Minibinder variants against a Pseudomonadota toxin

The target was a toxin from Pseudomonadota.

Target sequence: MVTMKPFRWSPEKNEVLRSDRGISFERIVVAIESGGLIDILAHPNQAKYPRQQVLVVTCDDYAYLVPFVEESDYFFLKTIIPSRKATRDYLKQGEADAEN

Starting binder sequence: QELAQMLVILFMELKKAVKAGPKEGTKKERSRRALRKVFKRYPRLKEFWKTLNRRSKRIAYNFLGFLQ

In silico complex, binder last:
Amino acid sequence: MVTMKPFRWSPEKNEVLRSDRGISFERIVVAIESGGLIDILAHPNQAKYPRQQVLVVTCDDYAYLVPFVEESDYFFLKTIIPSRKATRDYLKQGEADAEN
Amino acid sequence: QELAQMLVILFMELKKAVKAGPKEGTKKERSRRALRKVFKRYPRLKEFWKTLNRRSKRIAYNFLGFLQ
Repeated sequence: MVTMKPFRWSPEKNEVLRSDRGISFERIVVAIESGGLIDILAHPNQAKYPRQQVLVVTCDDYAYLVPFVEESDYFFLKTIIPSRKATRDYLKQGEADAEN
Repeated sequence: QELAQMLVILFMELKKAVKAGPKEGTKKERSRRALRKVFKRYPRLKEFWKTLNRRSKRIAYNFLGFLQ
């Protein structure tokens, strides 16, 4: 029988994300519950991070990459990365000139 | 929290089932096969699926279609 795996994260990292980027792991969880989970990817560097995967989550018309590790008893969310490329690729709309 | 956890688990298992499964059949047939395989292995995910509203089930089907 599959066992539920709660989300875990560093409270210190969460606070840095909140203060620096205005986003938190709690907000990501809410976005997933609201239908914002749009993909799950293998980490692009499988040689270095073979167990790491990435949630692709849309929130407020923007895509975020959430690297995570599946442990035996929990999912550990490592960080939240806003991504212009993922926004373009998954939301497929006109370009956002938010960089720079 | 439990809803988001179950959605992530469901999507991870569906992706594995699609990747491990046979490639023959329409997307619709492969998607149904993936769901049956996951629900047979994980009855709790089957019960979770029954609790989902139509919008959430549509999201899961869209994810399955994107994989294929």

All structures and outcomes were computed rather than measured, so every effect on binding is a prediction.

Step 1. Modelling E2I suggested roughly unchanged binding to the target. In the binder's first helix, Glu2 had only grazed the target's Met4 and Glu33, whereas isoleucine rested against Met4. A hydrophobic side chain suits methionine, but this pairing brought no clear benefit, and the starting sequence remained the working design.

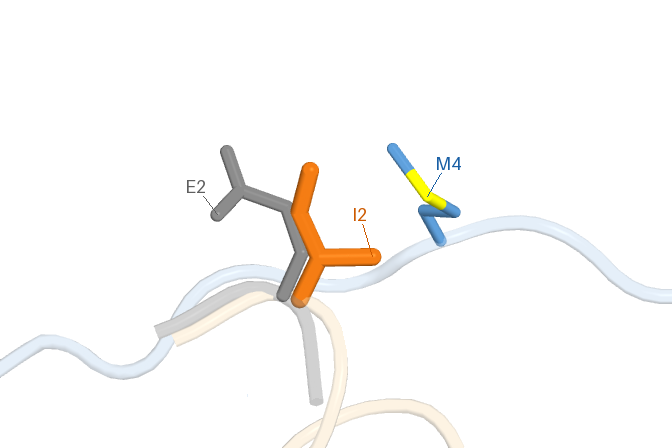
E2I beside target Met4, with the old side chain in gray, the new one in orange and the target in blue. Dashes in these pictures mark polar contacts in a single prediction; the discussion ignores those that don't recur across predictions.

Step 2. Here F66R raised predicted binding sharply. Phe66, in the binder's fourth helix, had lain against the target's Asp39 and Tyr90. Arginine kept the Tyr90 contact, formed a salt bridge with Asp39 and hydrogen-bonded to the backbone of target Ile38. Binder Gln1 also gained contact with target Phe7. The likely benefit was that a carboxylate previously facing a nonpolar ring now had a positive partner. F66R entered the working design.

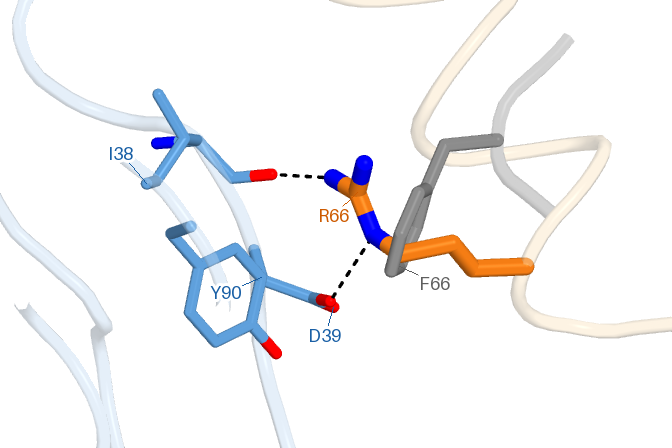
F66R with target Ile38, Asp39 and Tyr90.

Step 3. The model suggested that Q1Y with R55L left affinity far lower than before. At the binder's N-terminus, tyrosine lay against target Val29, giving up glutamine's contact with Phe7 and the backbone hydrogen bond to Glu33. In the fourth helix, Arg55 had hydrogen-bonded to the backbone of target Gly35, while leucine found no lasting partner. Other contacts shifted in both directions. The lost hydrogen bonds may explain the drop, but the changes could not be judged separately, and neither was kept.

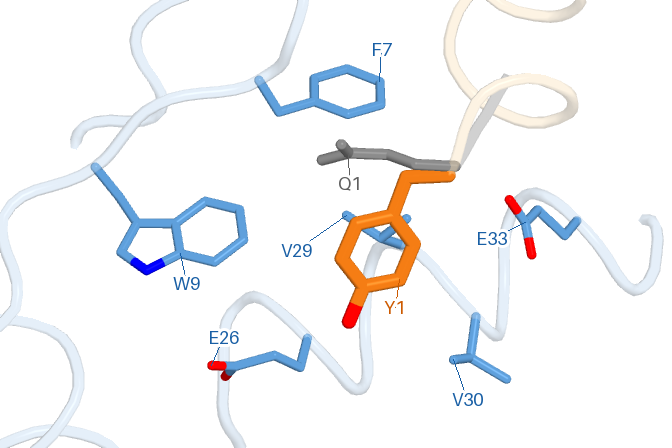
Q1Y among target residues including Phe7, Val29 and Glu33.

Step 4. M6F with V8T was predicted to be strongly unfavorable for binding. In the binder's first helix, Val8 had nestled among the target's Phe7, Leu55 and Phe75, and threonine lost Leu55. Binder Phe6 only brushed target Met4, on which Met6 had rested, and further contacts near the target's N-terminus disappeared. Placing a hydroxyl in a hydrophobic patch is a plausible cost, though the bulkier residue at position 6 may have contributed. Both changes were dropped.

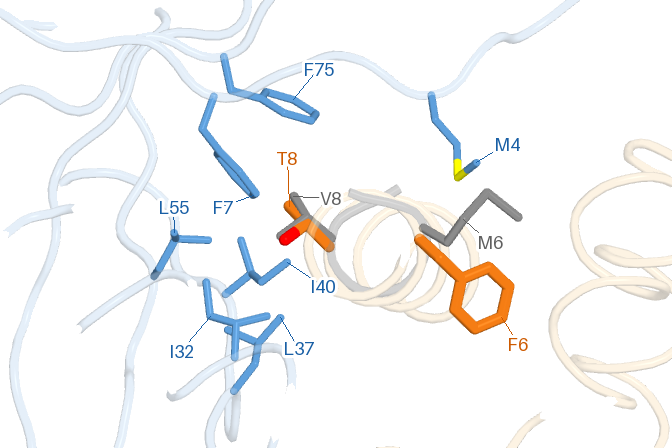
V8T and M6F with target residues including Met4, Phe7, Leu55 and Phe75.

Step 5. In this model, R66S appeared to leave the binder worse at binding the target. Serine hardly reached target Asp39, and the salt bridge, the hydrogen bond to the Ile38 backbone and the Tyr90 contact all went. Polarity without length or charge seemed insufficient here, so the working design kept Arg66.

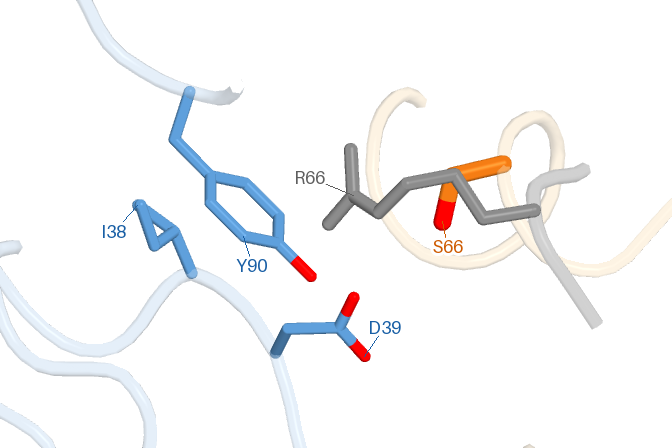
R66S near target Ile38, Asp39 and Tyr90.

Step 6. Modelling L3R with R66V suggested much poorer binding. Leu3, in the binder's first helix, had leaned on target Glu33, but arginine merely skimmed it despite the opposite charge. Valine at position 66 reduced arginine's interactions to a glancing touch on target Asp39. Given step 5, losing Arg66 probably accounted for part of the drop, while the share due to L3R remained unknown. The pair was set aside.

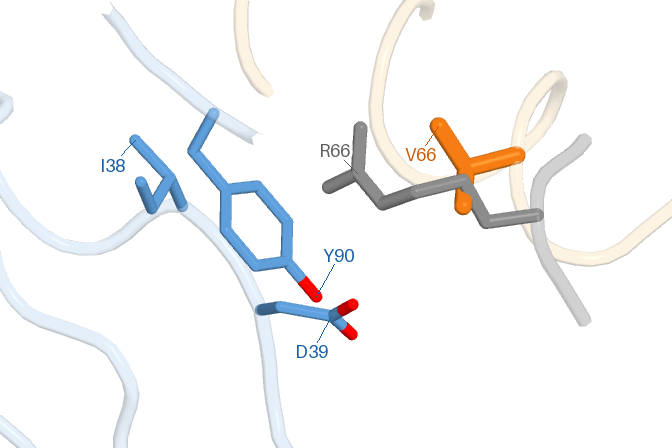
R66V alongside target Ile38, Asp39 and Tyr90.

Step 7. Here Q5S kept predicted binding about steady. Gln5, in the binder's first helix, had stretched along the target's loop from Met4 to Phe7. Serine still touched Met4 and Phe7 and hydrogen-bonded to the Lys5 backbone, while binder Met6 and Arg44 lost contact with target Met4. The hydrogen bond may have offset the reduced packing. Gln5 stayed.

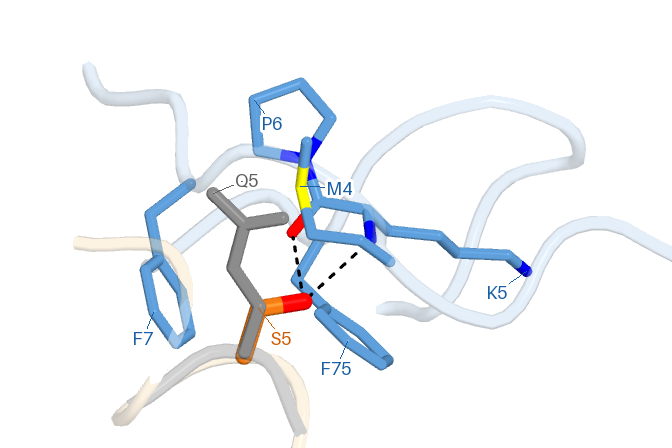
Q5S with target Met4, Lys5, Pro6, Phe7 and Phe75.

Step 8. The model suggested that F11V left affinity much lower than before. Phe11, in the binder's first helix, had covered the target's Leu37, Ile38 and Ile40, and valine no longer reached Ile38. Contacts with the target's Met1, Val2 and Phe7 also thinned, although binder Val8 gained target Ile32. This aliphatic surface seemed to need a large side chain, and valine's weaker preference for helices may have added to the cost. Phe11 was retained.

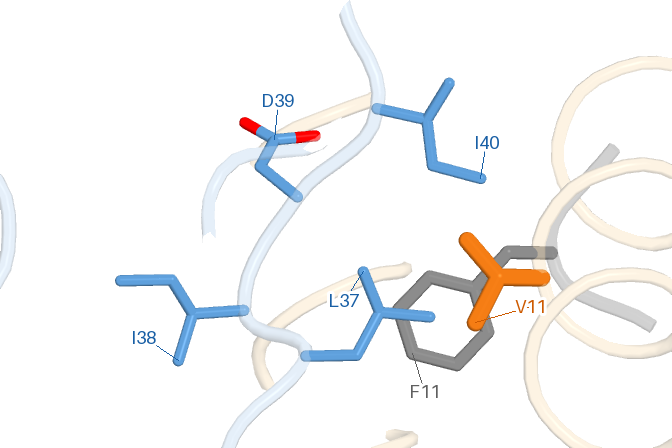
F11V against target Leu37, Ile38, Asp39 and Ile40.

Step 9. The predicted effect of R66K on binding was unfavorable. Lysine still lay against target Tyr90, but made neither the salt bridge with Asp39 nor the hydrogen bond to the Ile38 backbone. Positive charge alone therefore seemed inadequate. Arginine's broad guanidinium group can donate hydrogen bonds in several directions, which probably let it engage both partners. Arg66 remained.

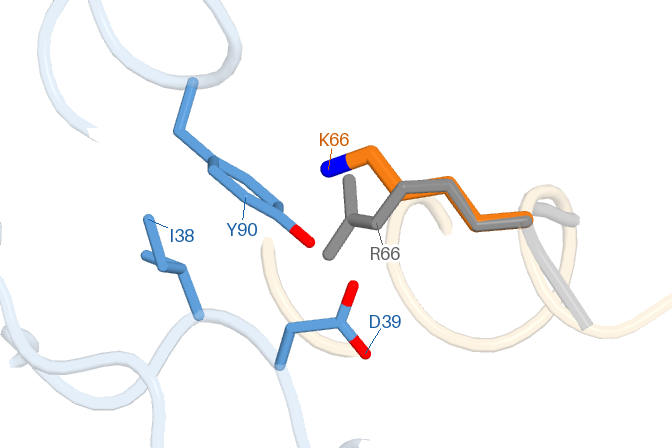
R66K next to target Ile38, Asp39 and Tyr90.

Step 10. In this model, L45A appeared to make the binder worse at binding the target. Leu45, in the binder's third helix, had no persistent target contact. Alanine touched target Met1, while neighboring binder Arg44 lost target Met4. That exchange did not readily explain the result, and leucine may instead have supported the binder's own fold. The change was not carried forward.

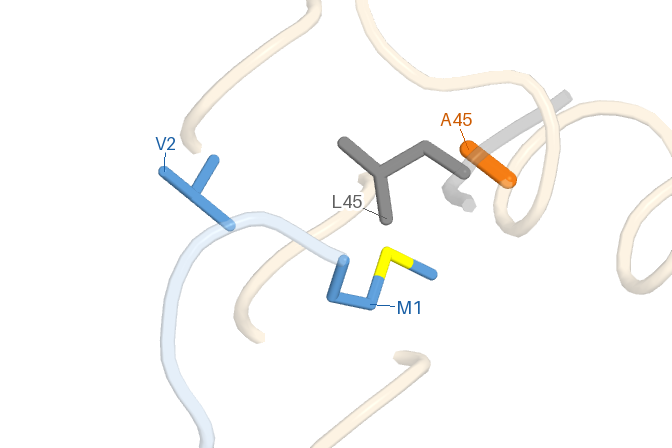
L45A near target Met1 and Val2.

Step 11. Modelling Q1S with R44E suggested better binding. At the binder's N-terminus, serine traded glutamine's packing on target Phe7 and backbone hydrogen bond to Glu33 for faint contacts. In the third helix, Arg44 had rested on target Met4, whereas glutamate lay against Met1 and Val2 and hydrogen-bonded to the Val2 backbone. A carboxylate can accept a bond from a backbone amide, which may have secured the target's N-terminal loop, but neither change was tested alone. Both joined the working design.

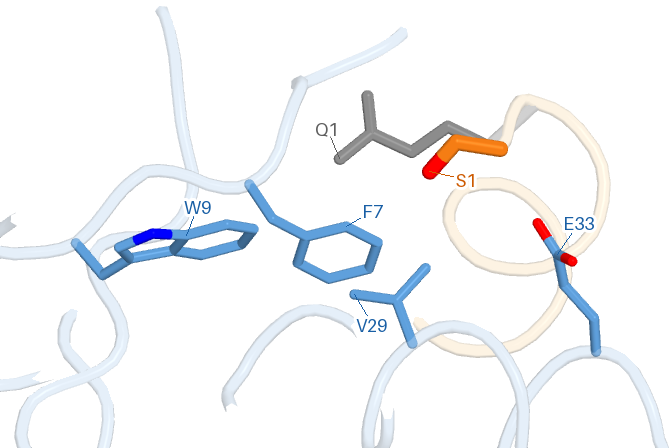
Q1S with target Phe7, Trp9, Val29 and Glu33.

Step 12. Here M12L with Y42L raised computed binding. In the binder's first helix, Leu12 kept methionine's contacts with target Phe68 and Phe75 and exchanged Glu70 for Ile40. In a binder loop, Leu42 held on to target Val2 but lost tyrosine's contact with Met1. The more uniformly hydrophobic surroundings of position 12 offered one explanation, although either change could have been responsible. Both were carried forward.

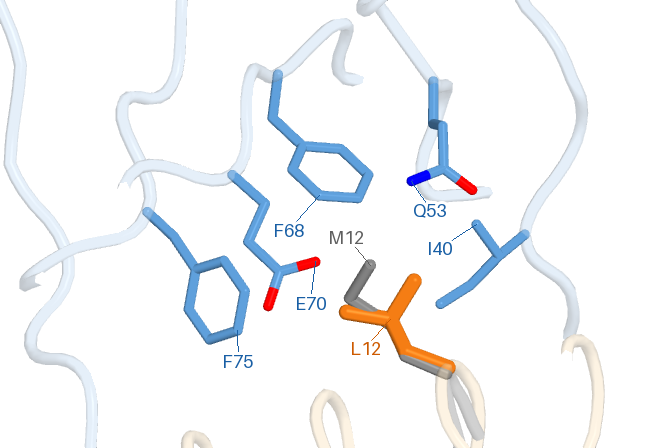
M12L among target Ile40, Gln53, Phe68, Glu70 and Phe75.

Step 13. The model suggested that L12P left affinity far below that of the working design. Proline touched target Ile40 but lost Phe68 and Phe75. Binder Phe11 also left target Ile38, and binder Lys15 and Arg55 lost their respective hydrogen bonds to target Gln53 and the Gly35 backbone. Proline lacks the amide hydrogen that a helix relies on, so distortion of the first helix could explain such widespread losses. Leu12 stayed.

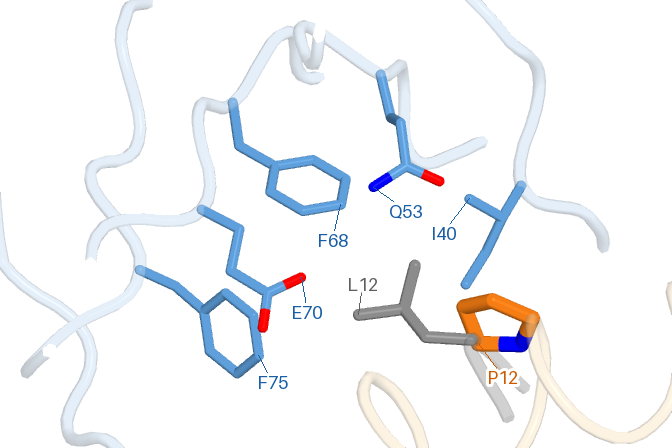
L12P with target Ile40, Gln53, Phe68, Glu70 and Phe75.

Step 14. L3I had essentially no predicted effect on binding. Near the start of the binder's first helix, isoleucine leaned on target Glu33 just as leucine had. The side chains match in size, and their different branching seemed to matter little here. The working design kept Leu3.

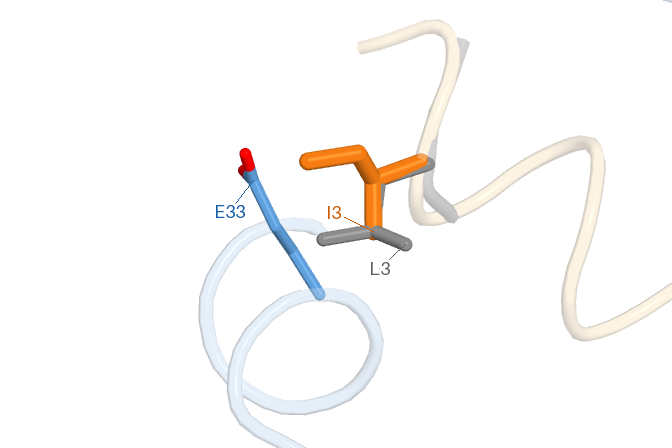
L3I beside target Glu33.

Step 15. In this model, L45G appeared to leave the binder less able to bind the target. By now binder Leu45 rested against target Val2, a contact that glycine lost. Glycine also tends to loosen helices. However, alanine favors helices and had fared worse than leucine even when leucine lacked a steady target contact, so lost bulk supporting the third helix fitted both results better. Leu45 was kept.

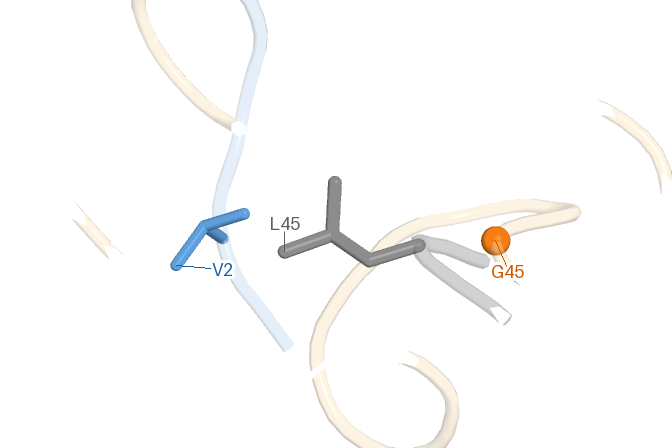
L45G near target Val2.

Step 16. Modelling A4V with K15I suggested poorer binding. In the binder's first helix, Val4 met the same target residues as alanine: Phe7, Ile32 and Glu33. Binder Ile15 replaced lysine's hydrogen bond to target Gln53 with packing on Ile40. Meanwhile, binder Gln5, Leu7 and Val8 lost target Phe7, Ile32 and Leu55, respectively. Valine may have wedged the helix outward, or the missing hydrogen bond may have mattered more. Neither change was adopted.

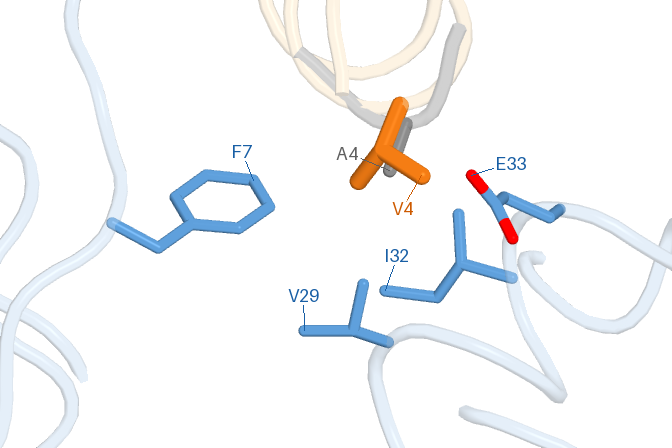
A4V with target Phe7, Val29, Ile32 and Glu33.

The best design overall was the working design from step 12, carrying Q1S, M12L, Y42L, R44E and F66R. It was predicted to bind far better than the start, and its interface was modelled with confidence.

Final binder sequence: SELAQMLVILFLELKKAVKAGPKEGTKKERSRRALRKVFKRLPELKEFWKTLNRRSKRIAYNFLGRLQ

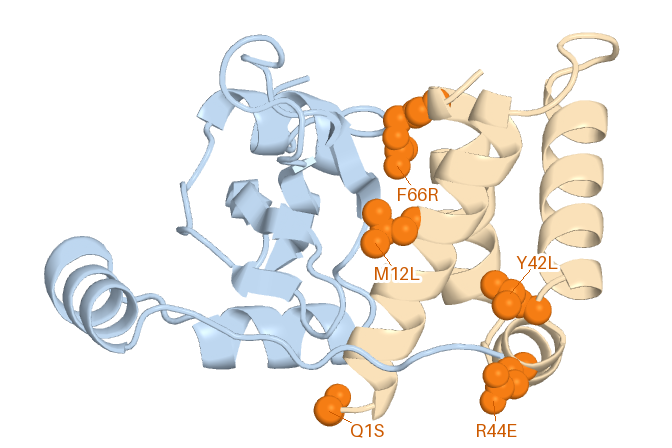
The final complex, with the target in pale blue, the binder in pale orange and side chains that differ from the start as orange spheres.

For this target, the predictions favor a hydrophobic face on the binder's first helix: valine at position 8 against target Phe7, Leu55 and Phe75, a large ring at 11 over Leu37, Ile38 and Ile40, and leucine at 12 among Ile40, Phe68 and Phe75. The clearest polar preference is arginine at binder position 66, which engages target Asp39, Tyr90 and the Ile38 backbone together. Near the target's N-terminus, the predictions favor leucine's bulk at binder position 45 and support Leu42 and Glu44. They also support a small residue at binder position 4 and hydrogen-bond donors at 15 and 55. The choices at 4, 8, 15, 42, 44 and 55 rest on paired changes, as do serine at 1 and leucine over methionine at 12, so they are less certain.

Binder positions 2, 3 and 5 each tolerated the substitution tried there alone. The predictions argue against proline within the first helix, smaller side chains at 11 or 45, possibly a polar group at 8, and replacing Arg66, even with lysine.